# A nanobody on the helices and loops of a response regulator

The surface covered by this nanobody lies on a response regulator from the Rhizobium/Agrobacterium group. It consists of a largely hydrophobic helix face, acidic side chains at its edges, and a neighbouring loop. Everything said here about structure and binding comes from computed predictions, with nothing measured.

Target sequence: MEKLRILLAEDEPLISIFFAELLVEMGYEVCAIEVTEDAAVEAATRLKPDLLIVDRHLKQGSGIVAVARILKEGPVSYIFMTGDRLVREEVPANAIILQKPFLDADVDQAIHAAMQAAGRPF

Starting nanobody: EVQLVESGGGLVQPGGSLRLSCAASDYSFSFNFVGWYRQAPGKGREFVAAIPPDGSTYYADSVKGRFTISRDNSKNTVYLQMNSLRAEDTAVYYCAAVEGFDWRINYWGQGTQVTVSS

In silico complex, binder last:
Amino acid sequence: MEKLRILLAEDEPLISIFFAELLVEMGYEVCAIEVTEDAAVEAATRLKPDLLIVDRHLKQGSGIVAVARILKEGPVSYIFMTGDRLVREEVPANAIILQKPFLDADVDQAIHAAMQAAGRPF
Amino acid sequence: EVQLVESGGGLVQPGGSLRLSCAASDYSFSFNFVGWYRQAPGKGREFVAAIPPDGSTYYADSVKGRFTISRDNSKNTVYLQMNSLRAEDTAVYYCAAVEGFDWRINYWGQGTQVTVSS
């Protein structure tokens, strides 16, 4: 099986580096790390990742809006990360959410749930 | 509460070198990811370098090849070796740390001033 290709959108470099290291240790590929809404959309169009992991808040813009924009161009699996409580009306009903704090096992479970929800093989 | 204390800042001429240190008040700090940020007058805080527990190193493009981050876990200390300093490196340098399960920067130092002046 080819490694699952993940686009990470997180505007805090120390956090994104730490999270990317975890994902690589789990056997995934991090094909991009972006810090703004526009950059995340551009990278997803160019790189066509298998999975988006996106913080709700980005340096310039919103992770929720970034995912909505990417989905207009085709289906993709996604996970939201947040330290805030999300209001359900802000996201699709079945969106997978990693609520901070979370454990390594929570990340792996979220990835499997997001890939199953989209019906994408991995 | 963990306190991060930076040291090693100062005044230096362009092309010079400085070595910054970041020490933690709590020896259990070795469980954290550590990095350096800087803030120039009138600007936002920007990432400089990071060193995950496995010893990999990451740098902002603006400092790559000139700065080297390292850590000594036996001393619970992280270092930033800054070479070929330029005027645009003038800033307050902050040590920052993350605890693994919080996935946010939990700790900031008070900062150490680096001034590069001709």
């Amino acid at each position: 099986m080819e490694k699952l290709r993940i686009l990470l959108a997180e505007d805090e470099p120390l956090i994104s580096i730490f999270f990317a290291e975890l994902l690589v240790e789990m056997g995934y590929e991090v094909c991009a790390i972006e810090v703004t809404e526009d950059a995340a959309v551009e990278a997803a169009t160019r790189l066509k990742p298998d999975l988006l992991i996106v913080d709700r808040h980005l340096k310039q813009g919103s992770g929720i809006v970034a995912v909505a924009r990417i989905l207009k161009e085709g289906p993709v699996s996604y996970i939201f990360m947040t330290g805030d409580r999300l209001v359900r009306e802000e996201v699709p009903a079945n969106a997978i959410i990693l609520q901070k704090p979370f454990l390594d096992a929570d990340v792996d479970q979220a990835i499997h749930a997001a890939m199953q929800a989209a019906g994408r093989p991995f | 509460e963990v306190q991060l204390v930076e040291s090693g800042g100062g005044l230096v001429q362009p092309g010079g070198s400085l070595r910054l240190s970041c020490a933690a008040s709590d020896y259990s700090f070795s469980f954290n990811f550590v990095g350096w940020y800087r803030q120039a007058p009138g600007k936002g805080r920007e990432f400089v370098a990071a060193i995950p527990p496995d010893g990999s190193t990451y740098y902002a493009d603006s400092v790559k090849g000139r700065f080297t981050i390292s850590r000594d876990n036996s001393k619970n200390t992280v270092y930033l070796q800054m070479n070929s300093l330029r005027a645009e490196d003038t800033a307050v340098y902050y040590c920052a740390a993350v605890e693994g399960f919080d996935w946010r920067i939990n700790y900031w130092g008070q900062g150490t001033q680096v001034t590069v002046s001709s």

Residues are numbered sequentially along each chain, without an antibody numbering scheme. Every swap is made in the binder, and each variant is compared with the working design, the best one so far.

## The CDR loops against the target

The first variant combines A97V and D102F, both in CDR3. I'd call the pair neutral for predicted binding. Binder A97 grazes target L14, whereas valine finds no steady partner. Binder D102 only brushes target K100 and P101, and the phenylalanine rests against P101. That new hydrophobic contact brings no net benefit in this pairing, so the starting sequence remains the working design.

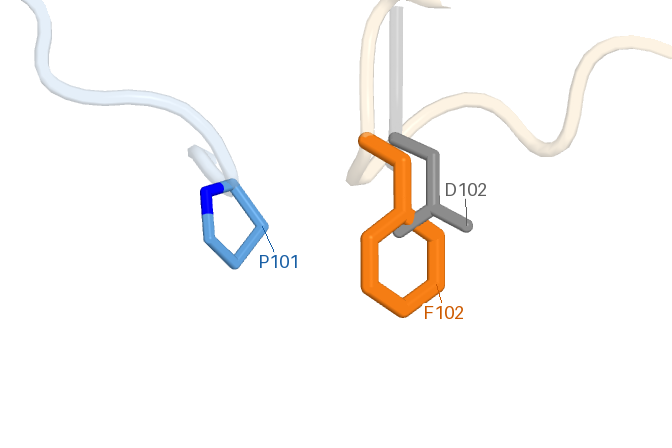
D102F beside target P101, with the old side chain in gray, the new one in orange and target residues in blue, as in all the close-ups. Dashes in these pictures mark polar contacts in a single prediction; the text goes by what most predictions agree on, which may be fewer bonds.

Next come D54S in CDR2 and F101N in CDR3. Predicted affinity improves over the working design. Binder D54 sits near target E21 and E25, like charge against like, while serine is uncharged and hydrogen-bonds to E21. Binder N101 keeps the backbone-to-backbone hydrogen bond with target F102 and the contact with L103, and now lies against F102 too. Binder V98 loses target F18. Relief of charge repulsion is a plausible explanation, though the swaps are not tested separately. Both are carried forward.

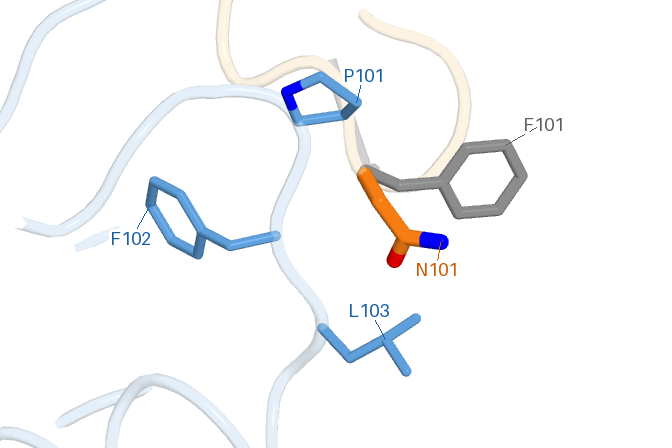
F101N beside target P101, F102 and L103.

With F33A in CDR1, the binder is predicted to hold the target more tightly. The phenylalanine lies against target F18, yet the much smaller alanine touches both F18 and L14. Binder V98 regains F18, while binder I105 loses L14. The likely reading is that the ring keeps the helix at a distance and a methyl group lets it settle closer. F33A joins the working design.

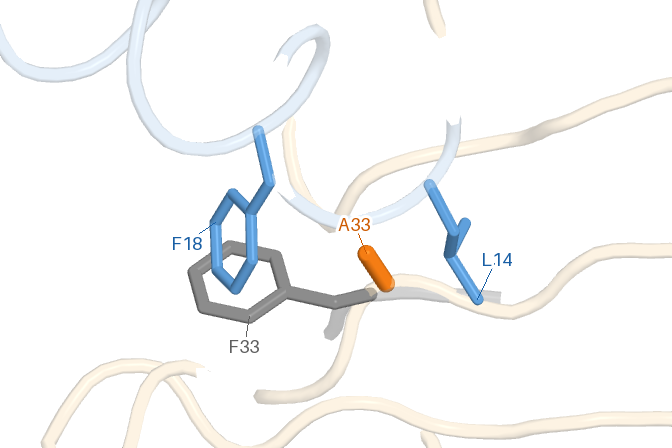
F33A beside target L14 and F18.

## CDR3 and its neighbours between helix and loop

P52V in CDR2 together with W103S in CDR3 sharply decreases predicted affinity. Valine touches target E21, just as proline does. Binder W103, however, spans target F18, F19, L22, K100 and F102, with a backbone hydrogen bond to K100, and serine retains only the F102 contact. Target I15 also trades binder V98 for I105. Losing the large ring that bridges helix and loop is the probable cause, although P52V may contribute. Neither swap is kept.

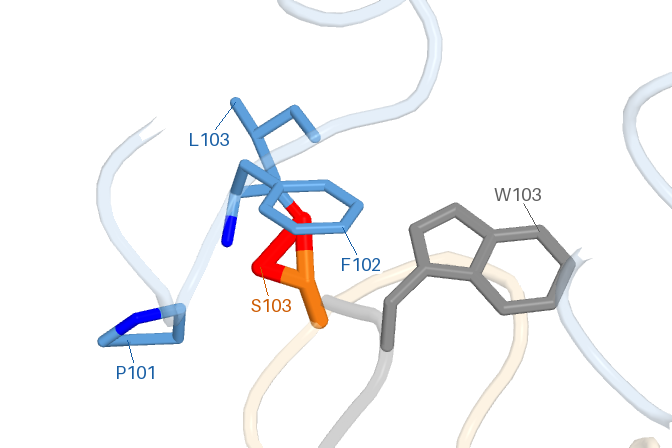
W103S near target P101, F102 and L103, with the old binder laid onto the new pose.

I'd call G100H with R104H, both in CDR3, neutral in the predictions. Binder G100 hardly reaches target F18 and F102, while histidine leans on F18 and hydrogen-bonds to target D104. Binder R104 lies along target K100, and its replacement merely skims I15. Binder P52 also gains target I17, and W103 gains I15. Gains and losses may cancel, and the working design stands.

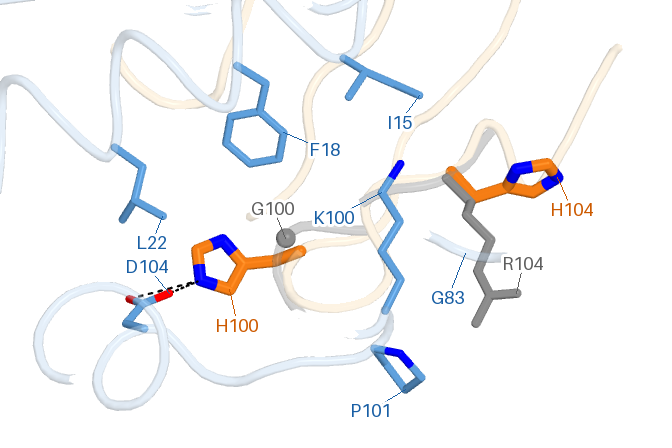
G100H and R104H among target I15, F18, L22, G83, K100, P101 and D104.

For G35A in CDR1 with P53A in CDR2, predicted affinity falls far below the working design. Alanine at 35 firms up a faint contact with target L14, while alanine at 53 gives up proline's contact with F18. Elsewhere, binder N32, W103 and I105 gain contacts, and V98 loses target I15. These changes do not explain so large a drop, and neither swap can be singled out. Both are discarded.

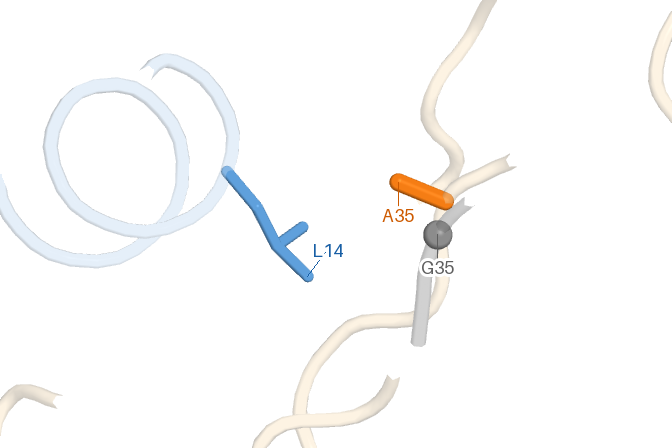
G35A beside target L14.

## CDR2 and the acidic edge of the helix

Given P52L in CDR2 and D102S in CDR3, the binder is expected to bind more tightly. Proline at 52 touches target E21, whereas leucine extends across I17, F18 and E21. Serine at 102 stays as marginal to target K100 and P101 as aspartate was. Around them, binder S56 gains a hydrogen bond to E21, N32 meets F18 and N101 settles against L103. Binder Y58 releases E21, and V98 releases I15 and F18. Leucine's wider hydrophobic reach is an attractive explanation, but the credit belongs to the pair. Both enter the working design.

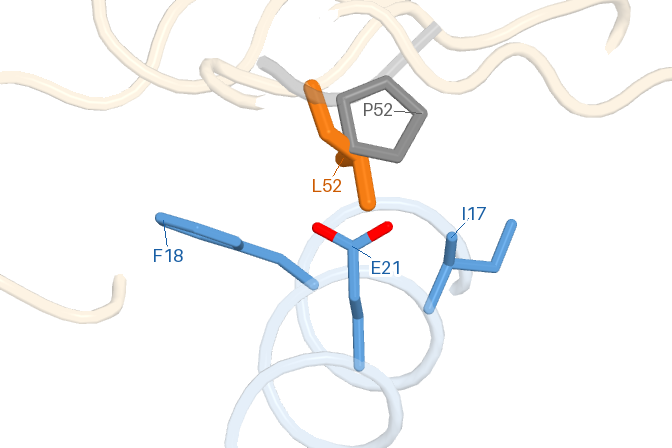
P52L beside target I17, F18 and E21.

In CDR2, S56H leaves predicted affinity essentially unaltered. Serine already hydrogen-bonds to target E21, and histidine keeps that bond while laying its ring against the glutamate. A polar partner seems sufficient at this edge, with little to gain from bulk. Serine stays.

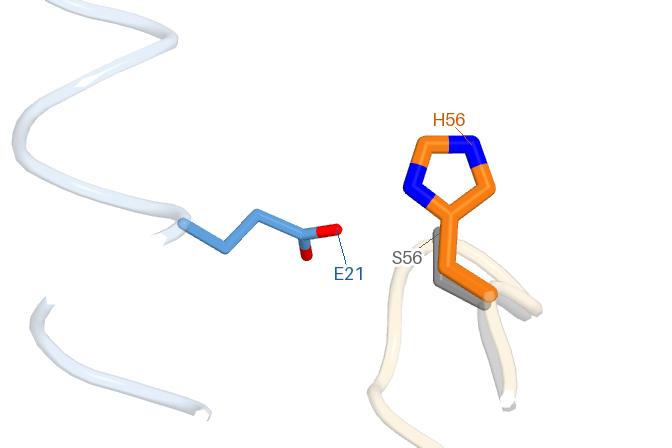
S56H beside target E21.

## Around target L14 and F18

I'd call A96H, at the base of CDR3, a loser for predicted binding. Alanine lightly touches target L14, and histidine presses against it, while binder Y37 gains target P13. But binder N32 loses F18, and N101 loses both its backbone bond to F102 and its contact with L103. The larger side chain apparently shifts the fit at the expense of distant contacts. Alanine is retained.

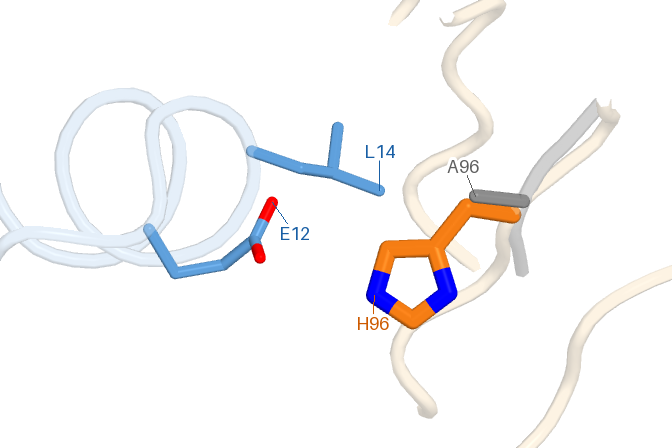
A96H beside target E12 and L14.

With P53I in CDR2, predicted affinity holds about level. Proline touches target F18, isoleucine has no consistent partner, and binder V98 picks up target I15. The proline contact therefore looks dispensable here, which cautions against blaming its loss alone for the G35A and P53A result. The working design keeps P53.

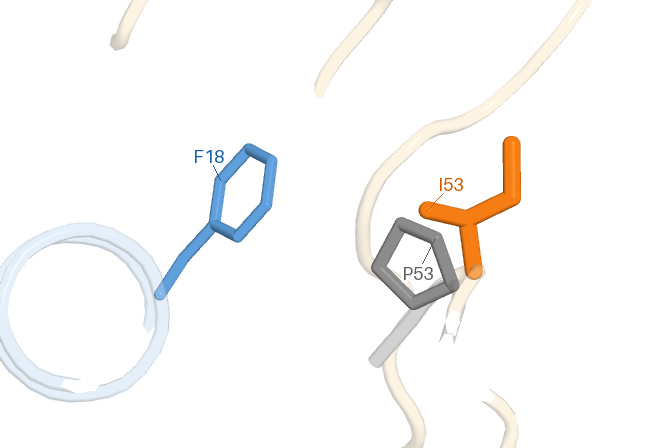
P53I beside target F18.

Once N32Y and G35L are placed in CDR1, the binder is predicted to bind far more loosely. In the working design, binder N32 rests on target F18 and G35 just reaches L14. The variant yields no reliable arrangement of the complex, so its contacts cannot be read. Both swaps add bulk close to the helix, making crowding a reasonable but unconfirmed explanation. Neither is adopted.

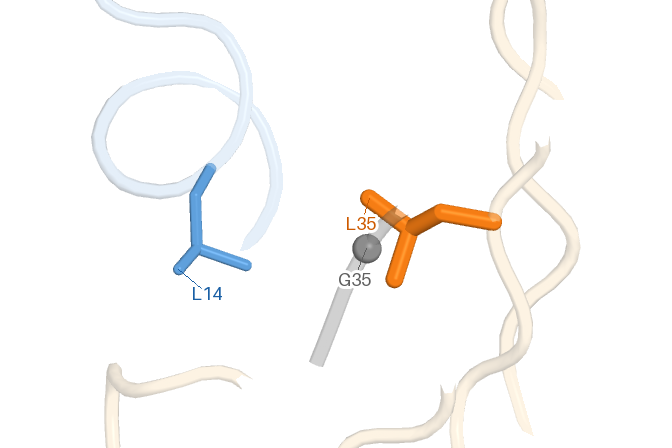
G35L beside target L14.

The combination of L52P in CDR2 and V98A in CDR3 decreases predicted affinity. Restored proline touches target I17 and E21 but lacks leucine's contact with F18. Alanine at 98 only grazes target L14 and I15, where valine sits firmly against L14. Binder S56 loses its bond to E21 as Y58 regains contact there. Both swaps thin the hydrophobic cover of the helix, so either could be responsible. L52 and V98 remain.

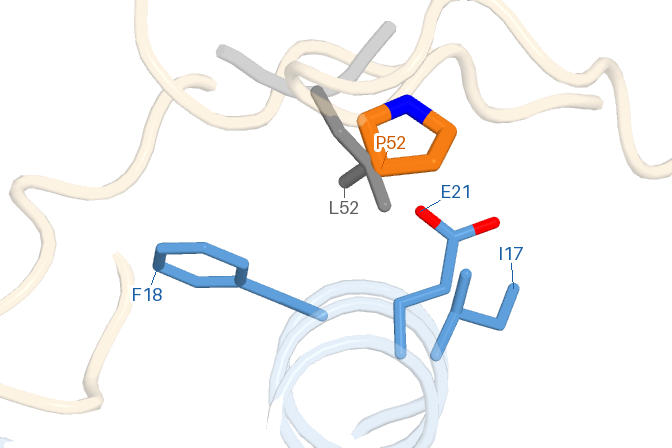
L52P beside target I17, F18 and E21.

I'd call G35A in CDR1 with A96G in CDR3 neutral for modelled binding. Alanine at 35 again meets target L14 more fully, while glycine at 96 stays in faint contact with it. Binder Y37 trades packing against L14 for P13. Alanine at 35 is thus tolerable in this setting, perhaps because trimming position 96 makes room, although the working design has also changed since G35A last appeared. Neither swap is carried forward.

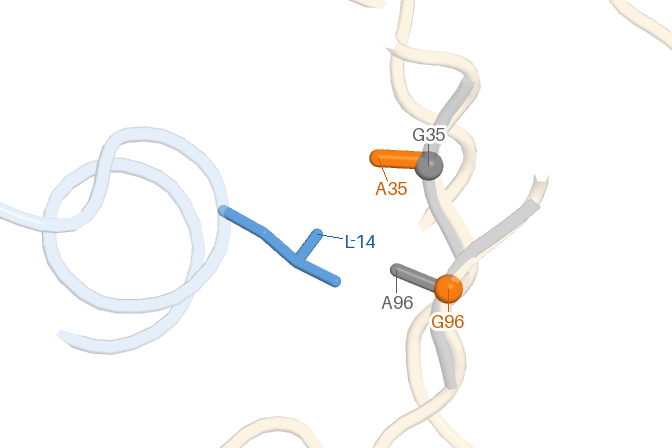
G35A and A96G beside target L14.

With G35N alone in CDR1, predicted affinity is greatly diminished. Asparagine contacts target L14 more fully than glycine, and binder V98 gains F18. However, framework Y37 loses its packing against target E12 and L14 and its hydrogen bond to the L14 backbone. A polar amide beside a leucine is a poor match, and its size probably pushes the helix away from Y37. Glycine stays.

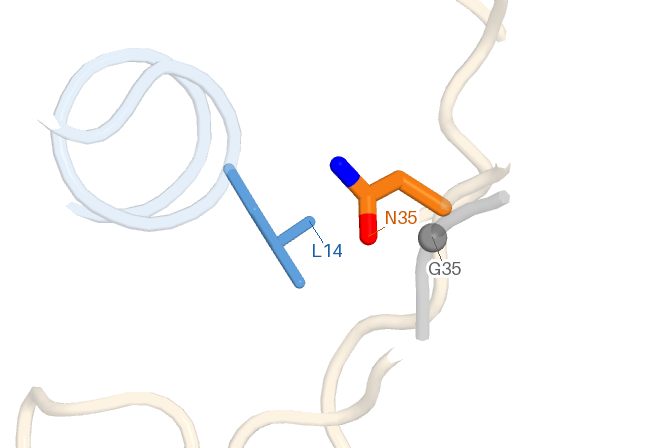
G35N beside target L14.

## The CDR3 flank and the helix face

With R104K in CDR3, the binder is expected to bind much as before. Arginine in the current working design only brushes target I15 and G83, and lysine brushes I15, while binder N101 gains contact with target F102. The swap preserves the charge at what appears to be a peripheral position. R104 remains.

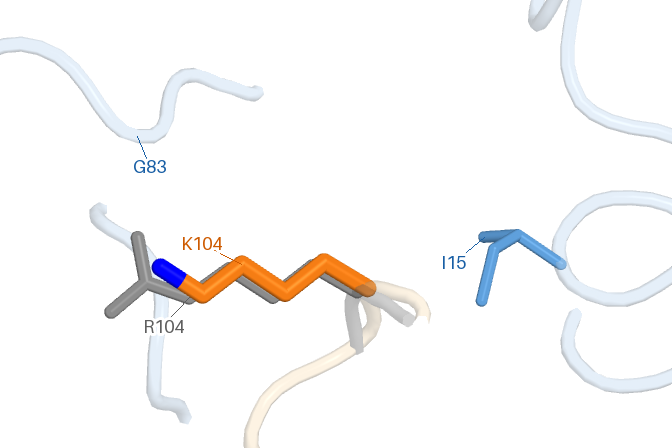
R104K beside target I15 and G83.

G35I in CDR1 with S56T in CDR2 greatly decreases predicted affinity. Before the swaps, binder G35 skims target L14 and S56 hydrogen-bonds to E21. Afterwards, the complex cannot be placed with confidence. Threonine keeps a hydroxyl, and position 56 tolerates histidine, so suspicion falls on the branched isoleucine, by inference only. Both swaps are dropped.

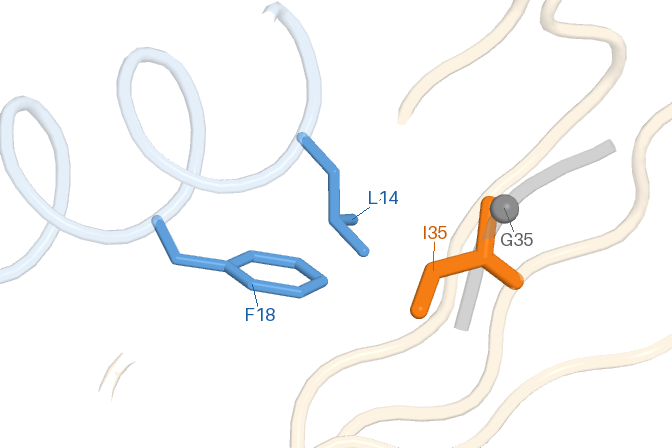
G35I beside target L14 and F18.

## The complete interface

The best design overall carries F33A, P52L, D54S, F101N and D102S. Its predicted binding is far better than that of the start, and its interface is modelled with confidence.

Final nanobody: EVQLVESGGGLVQPGGSLRLSCAASDYSFSFNAVGWYRQAPGKGREFVAAILPSGSTYYADSVKGRFTISRDNSKNTVYLQMNSLRAEDTAVYYCAAVEGNSWRINYWGQGTQVTVSS

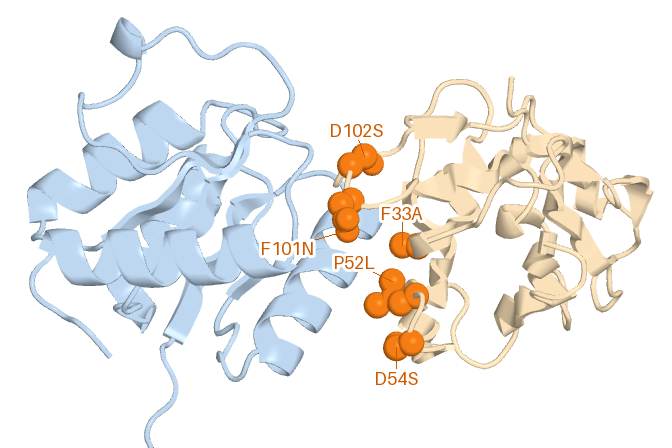
The whole final complex, with the target pale blue, the binder pale orange and side chains that differ from the start as orange spheres.

The predictions favor a close hydrophobic fit over the target helix. Binder A33, V98 and I105 cover target L14, while N32, A33, L52 and P53 surround F18. Binder F47, L52 and Y58 meet target I17, and framework Y37 hydrogen-bonds to E12 and the L14 backbone. Position 33 does better small, and position 52 appears to suit leucine.

Toward the target loop, the predictions favor keeping the large aromatic W103, which bridges target F18, F19 and L22 to K100 and F102, along with the backbone pairing of binder N101 with target F102. Beside target E21, they favor uncharged hydrogen-bond donors at binder positions 54 and 56, and argue against an acid at 54. Binder positions 102 and 104 seem more permissive.

Above all, the predictions favor leaving room for target L14. Binder position 96 should stay small, and glycine is safest at 35, where every variant carrying something larger than alanine fares far worse. An added contact is of little use if it displaces the rest of the interface.